# Study Guide: A Nanobody Against a Class E Sortase

The target is a class E sortase from Actinomycetota; the binder is a nanobody. Residues are numbered sequentially along each chain.

Target sequence: MRARAEAGEPLGRVRMPTIGVSTVFVEGTDTDSLRSGPGHYPGTPLPGARGTVAIAGHRTTYGAPFRKLDRLRRGHRVQVETSYGRFTYTVERIQIVAPTALWVTRRVGHDRLVLTACHPLYSAAQRIVVFARLTGSKPR

Starting nanobody sequence: EVQLVESGGGLVQAGGSLRLSCVASGITFSTSATAWYRQPPGNERDWVATIFQSGTGYADSVKGRFTVSRDNAKNTLYLQMNSLEPEDTATYYCWDFQRQIWGQGTLVTVSS

Backbone model:
Amino acid sequence: MRARAEAGEPLGRVRMPTIGVSTVFVEGTDTDSLRSGPGHYPGTPLPGARGTVAIAGHRTTYGAPFRKLDRLRRGHRVQVETSYGRFTYTVERIQIVAPTALWVTRRVGHDRLVLTACHPLYSAAQRIVVFARLTGSKPR
Amino acid sequence: EVQLVESGGGLVQAGGSLRLSCVASGITFSTSATAWYRQPPGNERDWVATIFQSGTGYADSVKGRFTVSRDNAKNTLYLQMNSLEPEDTATYYCWDFQRQIWGQGTLVTVSS
């Protein structure tokens, strides 16, 4: 598995069946990368690796891939498919945080995915954050 | 059976041009994402270009020189490669994000 990805590079597909999301996500959270779809936070592990993986997405612009993120609940699944495997994360909680809350990407005692988006709709005043634990892994 | 088949590779001198094709069978190229990757000799696969439903994206090393396009009537993805450099030498693969499959690859060799 490659240790780094290029900004804007598509990394795979993220699926959240409960809220009807199935979209390609890319490396990077800069403006141009996020126009293409959800973006993987540089400096966090790639999906499936140990630690906290983070992905951001727009709620109101550029296809609004994370518009319905606030409808996820504990137990809902987030599926990440890449060229090197398929990974299932199970939602544990949802939290509203300040935009500068860097702690959401810190390592914890388990492997997880963090999804982020602006909150509320049409506002960048806060972030909605979904925390999901790695519960399935099928390497390729 | 689902397949992606690349073609159009070959030997070309630096500064030259080449157009690669990727034909899909057993699937219809969708309005989702389909990409070109390349694997230089002895190296890992690197992203080249993607055509999204909403646009296109390119690796920095190929911006302005390569153009990705799609002909839905022919179920074919194209990569137009201009101003080729020796560093573009690689096996080029197409990748379909919906079915999560690779093609078999087509070799491009750029001589100085």

Both the structures of the complexes and the verdicts on binding are computed, not measured, so whether any of these designs really binds is unknown.

## Phe52→His + Gln98→Lys + Gln100→Met

Please say whether this trio, with position 52 in CDR2 and 98 and 100 in CDR3, tends to improve or spoil the starting design's binding to the target.

Prediction: It tends to spoil it, so the starting design remains the best design so far. An aromatic ring gives way to a smaller, more polar one, a neutral side chain becomes positive, and another becomes greasy. Neither design has a trustworthy modelled pose, so contacts cannot say which change matters.

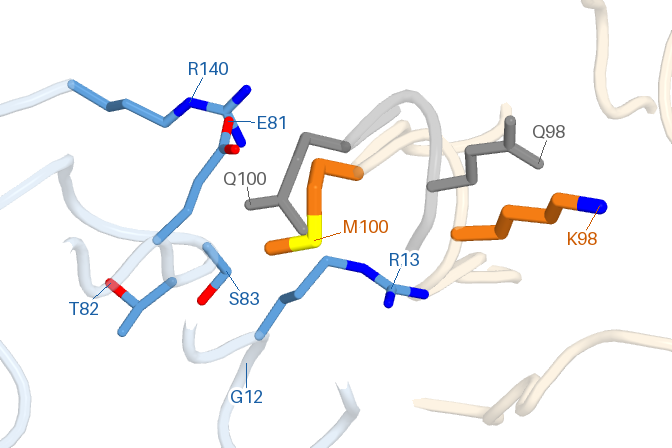
Gln100→Met and Gln98→Lys, old side chains in gray and new ones in orange, with target residues in blue, including Arg13, Glu81 and Arg140. These views use one predicted model apiece and draw its polar contacts as dashes; some don't hold up in repeat predictions, and the text doesn't count them.

## Thr50→Arg + Ala59→Phe + Phe97→Thr

How would these substitutions, two in CDR2 and one in CDR3, change the starting design's interaction with the target?

Prediction: They would weaken it, and all three are dropped. CDR2 gains a positive charge and a large ring, while CDR3 loses its ring to a small polar side chain. The modelled pose is again unreliable before and after, so the cause stays open.

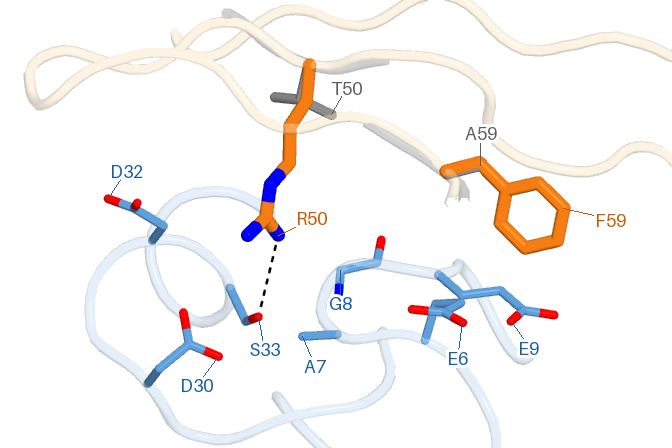
Thr50→Arg and Ala59→Phe, the old binder laid onto the new pose, near the target's Glu6, Glu9 and Asp32.

## Phe52→Leu + Ser54→Asp + Phe97→His

Is binding lost when the starting design takes these two CDR2 substitutions and one in CDR3?

Prediction: Yes, binding is expected to decline, and the starting design stands. Leu52 keeps a greasy character without the ring, Asp54 adds negative charge, and His97 is more polar than Phe. With no dependable pose for either design, none of these can be singled out.

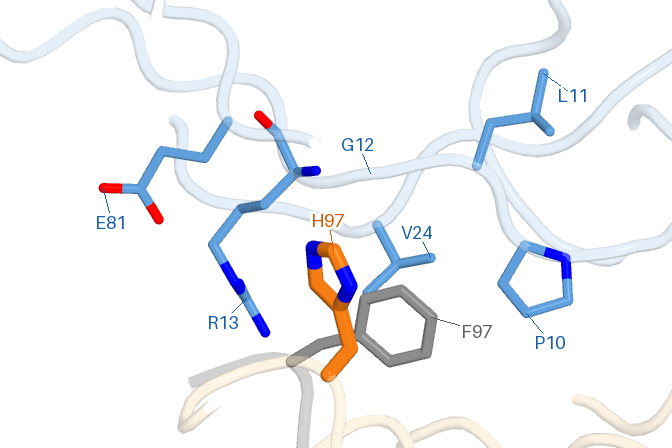
Phe97→His, with the target's Pro10, Gly12, Arg13 and Val24 among the residues drawn.

## Ser32→Asp + Thr50→Glu + Phe97→Met

Could this set, with one substitution in each CDR loop, cost the starting design some of its grip on the target?

Prediction: Yes, the modelled grip loosens, and the set is not kept. Two negative charges arrive together, and a flexible greasy side chain replaces the ring at 97. The contacts remain too uncertain to explain the decline.

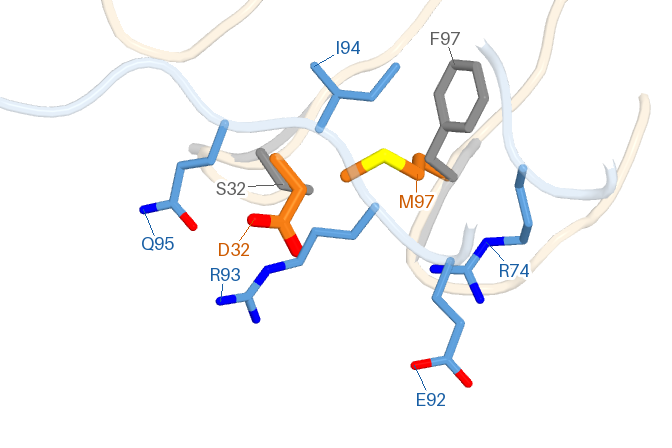
Phe97→Met and Ser32→Asp, the old binder laid onto the new pose, near the target's Arg74, Glu92 and Arg93.

## Gln100→Met

Does this single CDR3 substitution tend to improve or spoil the starting design's binding?

Prediction: It tends to improve it by a large margin, and Met100 is carried forward in the best design so far. A confident pose now appears. Met100 packs against the target's Gly12, Glu81 and Thr82, and its backbone hydrogen-bonds to Arg140. A greasy, flexible side chain probably suits this spot better than polar Gln. The first round also contained Met100, so its poor result presumably came from His52, Lys98 or both.

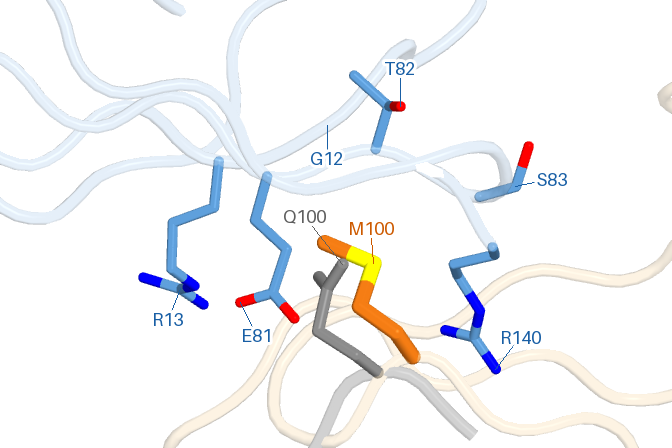
Gln100→Met, with the target's Gly12, Glu81, Thr82 and Arg140 among the residues drawn.

## Ala33→Trp

How would this CDR1 substitution change the interaction with the target?

Prediction: It would weaken it badly, so Ala33 stays. Ala33 touches the target's Val24; Trp33 keeps that contact and adds Pro10, and the binder's Trp102 gains Ser83. But Phe52 loses its packing on Val26 and Ser36. The likely reason is that the bulky newcomer disturbs its neighbor's contacts.

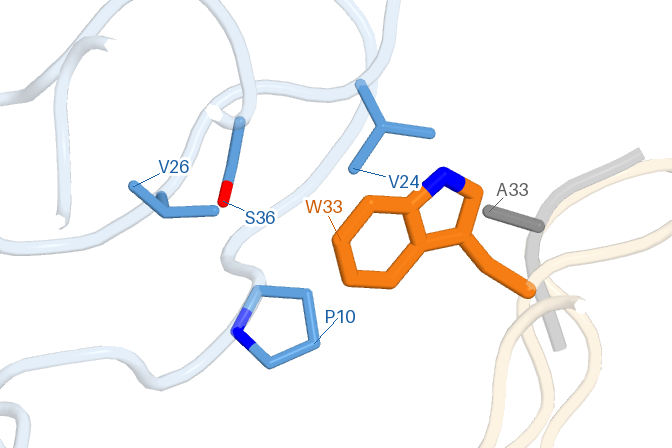
Ala33→Trp, with the target's Pro10, Val24, Val26 and Ser36.

## Phe52→Tyr + Phe97→Arg + Met100→Phe

Is binding lost when these substitutions, one in CDR2 and two in CDR3, enter the best design so far?

Prediction: Yes, binding is expected to fall sharply, and the trio is dropped. Phe52 had packed on the target's Val26 and Ser36, and Phe97 on Pro10, Gly12 and Val24, with a backbone hydrogen bond to Arg13. No reliable pose survives to show what replaces these contacts. Charged Arg97 is an unlikely match for a largely greasy patch, though the blame cannot be divided.

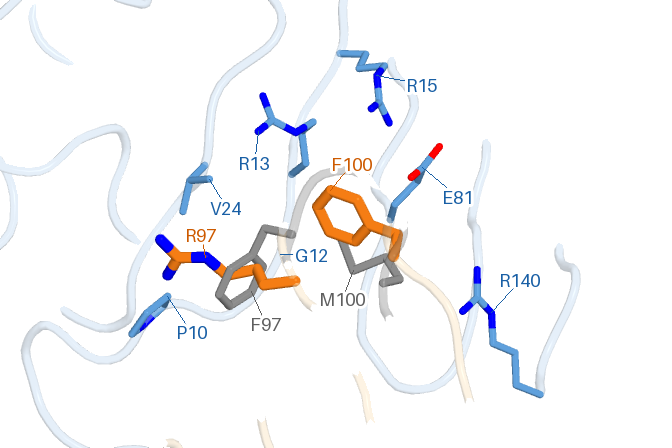
Met100→Phe and Phe97→Arg, with the target's Pro10, Arg13, Val24 and Glu81 among the residues drawn.

## Phe52→Tyr + Phe97→Tyr + Gln98→Asn

Could this trio, again spanning CDR2 and CDR3, cost the binder some of its grip on the target?

Prediction: Yes, the modelled grip loosens greatly, and the best design so far is unchanged. Tyr keeps the ring at 52 and 97 but adds a polar group, while Asn98 shortens a side chain that only grazed the target's Arg13 and Arg15. The confident pose disappears, leaving the cause unresolved.

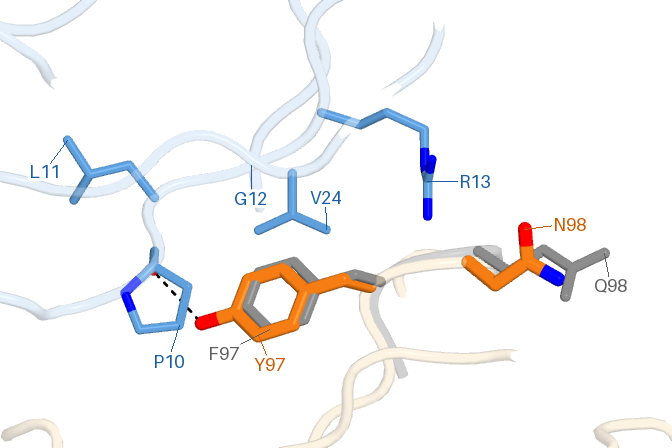
Phe97→Tyr and Gln98→Asn, with the target's Pro10, Gly12, Arg13 and Val24 among the residues drawn.

## Gly57→Lys

Does this lone CDR2 substitution tend to improve or spoil binding?

Prediction: It tends to spoil it severely, and Gly57 is retained. Gly57 has no steady contact with the target, and Lys57 makes only faint ones with Gly8, Asp32 and Ser36. A positive charge near Asp32 might sound helpful, so the contacts do not explain the size of this loss.

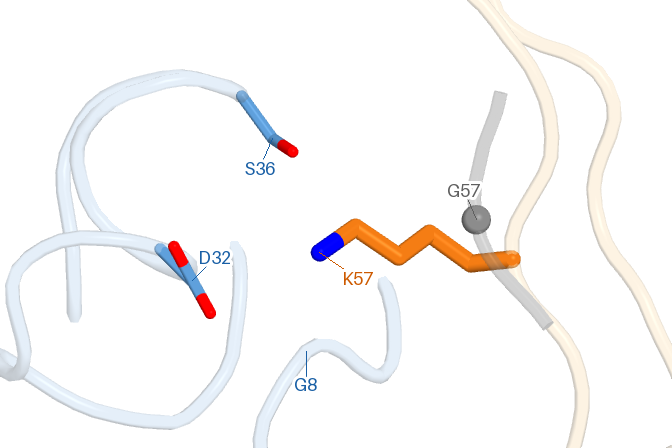
Gly57→Lys, with the target's Gly8, Asp32 and Ser36.

## Thr50→Val + Phe52→Leu + Met100→Arg

How would these two CDR2 substitutions and one in CDR3 change the interaction with the target?

Prediction: They would weaken it greatly, and none is kept. Val50 still packs on the target's Pro10, and Leu52 trades Val26 for Val24 while keeping Ser36. The biggest change is at 100: Met's packing gives way to a side-chain hydrogen bond from Arg100 to the backbone of Thr82. Positive charge near the target's Arg13 and Arg140 is a plausible drawback, but the three changes are not separated.

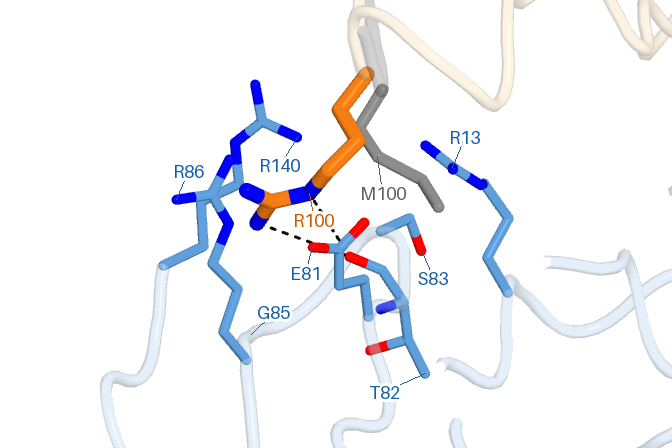
Met100→Arg, with the target's Arg13, Glu81, Thr82 and Arg140 among the residues drawn.

## Thr50→Ile + Ala59→Ile + Phe97→Leu

Is binding lost with this greasy trio, two in CDR2 and one in CDR3?

Prediction: Yes, a large decline is expected, and the trio is dropped. Ile50 keeps Pro10, and Ile59 packs more firmly on the target's Glu6. Leu97 keeps Gly12, Val24 and the backbone bond to Arg13 but loses Pro10. Elsewhere, Trp47 and Asp60 lose contacts with Glu6, and Phe52 loses Val26. These scattered losses probably outweigh the local gain.

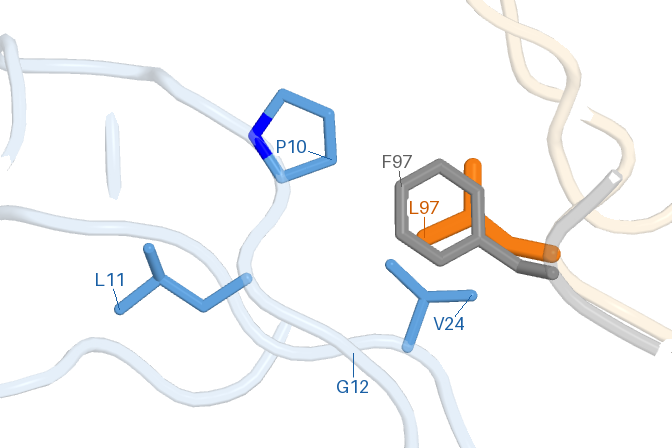
Phe97→Leu, with the target's Pro10, Leu11, Gly12 and Val24.

## Ala59→His + Phe97→Trp + Met100→Glu

Could these substitutions, one in CDR2 and two in CDR3, cost the binder some of its grip?

Prediction: Yes, the grip is predicted to loosen greatly, and the best design so far stays. Trp97 is a larger ring than Phe, Glu100 swaps a greasy side chain for a negative one, and His59 replaces a small residue that only grazed Glu6. Glu100 would sit poorly beside the target's Glu81, but the lost pose makes this only a possibility.

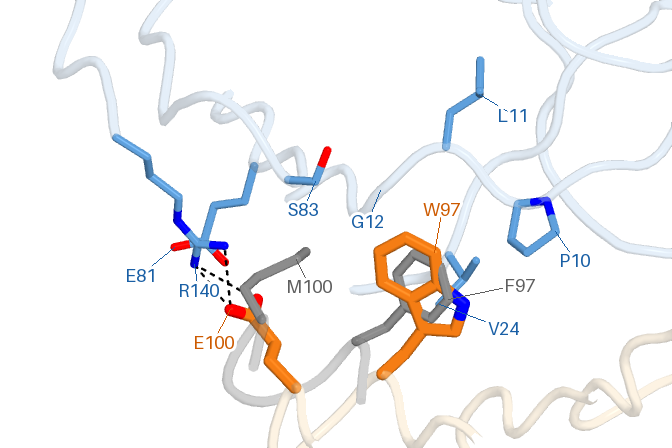
Phe97→Trp and Met100→Glu, with the target's Pro10, Val24, Glu81 and Arg140 among the residues drawn.

## Ala33→Ser + Phe97→Val + Met100→Thr

Does this trio of smaller side chains, one in CDR1 and two in CDR3, tend to improve or spoil binding?

Prediction: It tends to spoil it, and the trio is not carried forward. Ser33 touches Val24 only lightly. Val97 keeps Pro10, Gly12 and Val24 but loses the backbone bond to Arg13. Thr100 hydrogen-bonds to Arg140 and packs on Ser83, giving up Gly12, Glu81 and Thr82. Less greasy surface is the likely common cost.

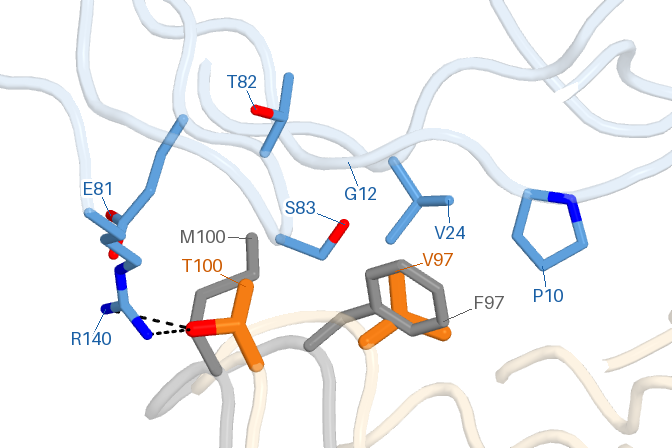
Phe97→Val and Met100→Thr, with the target's Pro10, Val24, Glu81 and Arg140 among the residues drawn.

## Ala33→Trp + Gly55→Arg + Phe97→Leu

How would one substitution in each CDR loop change the interaction with the target?

Prediction: Together they would strengthen it, and all three join the best design so far. The pose shifts. Trp33 now packs on the target's Pro10, Val24, Val26 and Ser36, taking over the last two from Phe52. Leu97 keeps all of Phe97's contacts, while Arg55 only grazes Ser36. Trp95 gains Thr82 and Glu44 gains Arg2, though Arg45 comes near like-charged Arg140. Trp33 did badly alone, so its value appears to depend on its partners.

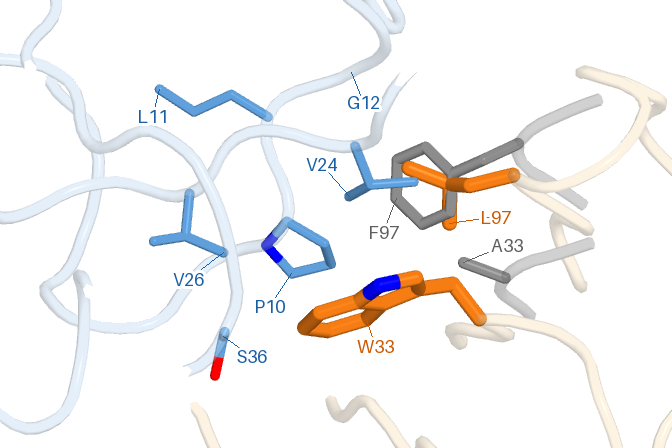
Phe97→Leu and Ala33→Trp, with the target's Pro10, Val24, Val26 and Ser36 among the residues drawn.

## Ser30→Glu + Trp33→His + Leu97→Phe

Is binding lost with these two CDR1 substitutions and one in CDR3?

Prediction: Yes, it is expected to decline sharply, so Ser30, Trp33 and Leu97 remain. Position 30 has no steady contact either way. His33 retains only Val24 of Trp33's four partners, and Phe97 adds the target's Leu11. The smaller ring's lost coverage probably contributes, but the set cannot isolate it.

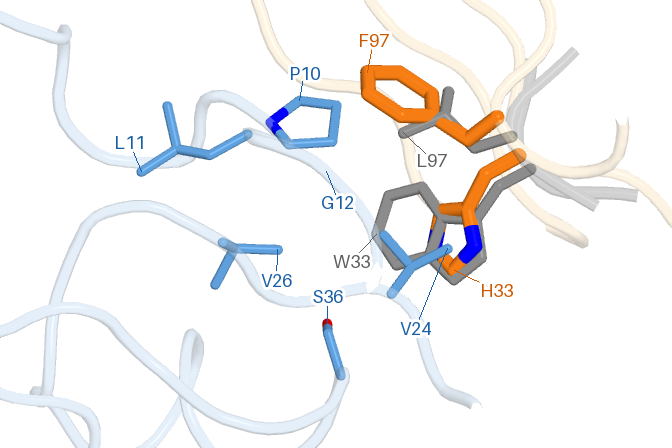
Leu97→Phe and Trp33→His, with the target's Pro10, Val24, Val26 and Ser36 among the residues drawn.

## Thr50→Ser + Arg55→Gln + Ala59→Ser

Could these three CDR2 substitutions cost the binder some of its grip?

Prediction: No, the modelled grip stays about as before, and the best design so far is left unchanged. Ser50 still packs on Pro10. Gln55 and Ser59 replace grazing contacts with hydrogen bonds to the target's Ser36 and Glu6. Those extra polar contacts bring no clear predicted benefit.

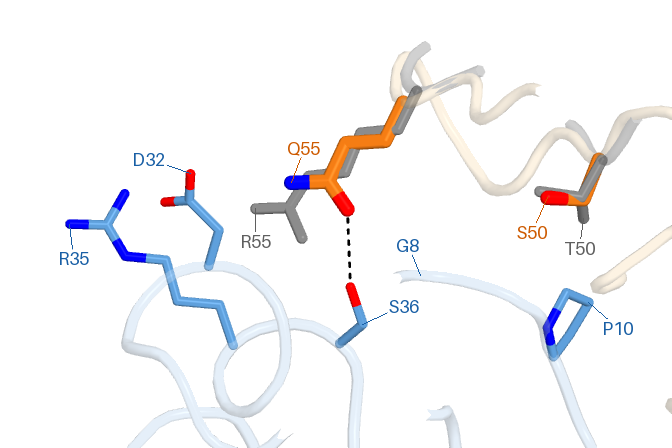
Thr50→Ser and Arg55→Gln, with the target's Pro10, Asp32, Arg35 and Ser36 among the residues drawn.

## Ser32→Asn + Thr50→Ser + Phe52→His

Does this trio, one substitution in CDR1 and two in CDR2, tend to improve or spoil binding?

Prediction: It tends to improve it, and all three enter the best design so far. Ser50 keeps Thr50's packing on Pro10. Positions 32 and 52 have no steady target contact before or after, since Trp33 already covers Phe52's former partners. The contacts therefore do not explain the gain or show which substitution supplies it.

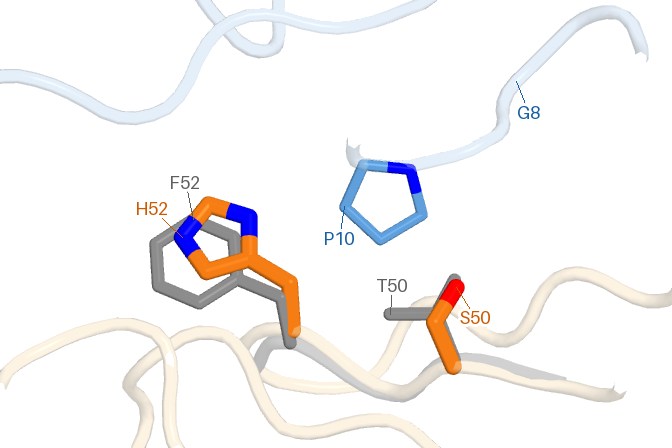
Thr50→Ser and Phe52→His, with the target's Gly8 and Pro10.

## Leu97→Phe

How would this single CDR3 substitution change the interaction with the target?

Prediction: It would weaken it, so Leu97 stays. Phe97 keeps the same packing on Pro10, Gly12 and Val24 and the backbone bond to Arg13. Arg55 gains a hydrogen bond to Ser36, and Met100 gains Thr82. But Tyr37 loses its packing and hydrogen bond on the target's Glu9, and its bond to Pro10's backbone. That loss nearby may be the cost of the bulkier ring.

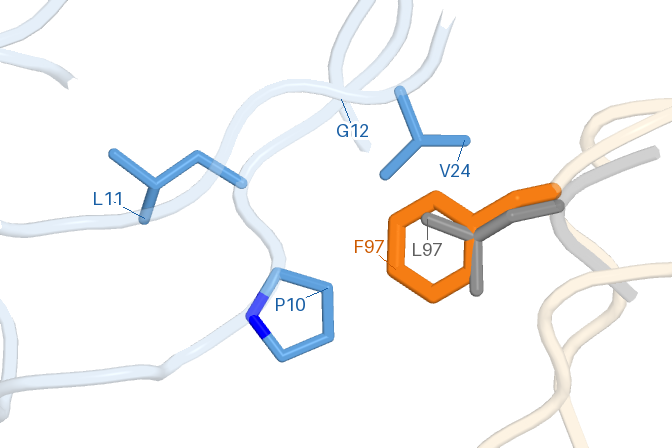
Leu97→Phe, with the target's Pro10, Leu11, Gly12 and Val24.

## The Overall Best Design

The overall best is the design with Asn32, Trp33, Ser50, His52, Arg55, Leu97 and Met100. It is predicted to be far better than the start, with a confident modelled interface.

Final nanobody sequence: EVQLVESGGGLVQAGGSLRLSCVASGITFSTNWTAWYRQPPGNERDWVASIHQSRTGYADSVKGRFTVSRDNAKNTLYLQMNSLEPEDTATYYCWDLQRMIWGQGTLVTVSS

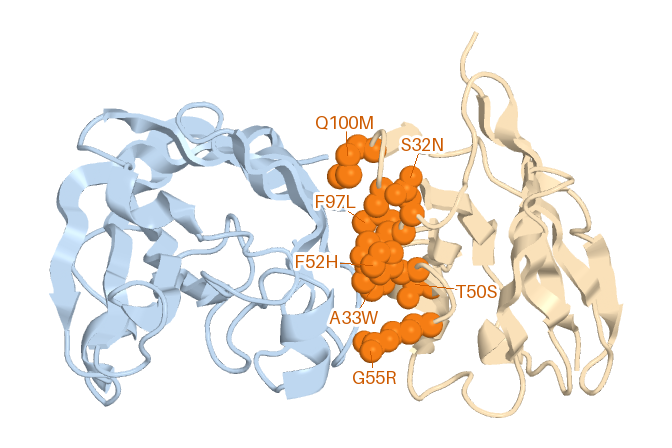
The whole final complex, target in pale blue and binder in pale orange, with side chains that differ from the start shown as orange spheres.

## What This Target Wants From a Binder

The predictions favor greasy side chains on the target's Pro10, Gly12 and Val24. Leu97 serves there, and in the final background it beats Phe. Met100 is the clearest single gain; Phe, Arg, Glu and Thr there all appear in losing sets, though never alone. Trp33 offers broad coverage of Pro10, Val24, Val26 and Ser36, but seems to need the right neighbors.

The framework matters too: Tyr37 and Trp47 hold the stretch around Glu9 and Pro10, and Trp95 in CDR3 packs on Thr82 and Ser83. At position 50, a small Ser is enough to keep Pro10.

The predictions advise against Lys57, and suggest caution with charge at 97 or 100, where the evidence comes only from combined changes. Arg45 near Arg140, Arg55 near Arg35 and Asp60 near Glu6 are like-charge pairs that remain in the final design, and so are reasonable places to look next.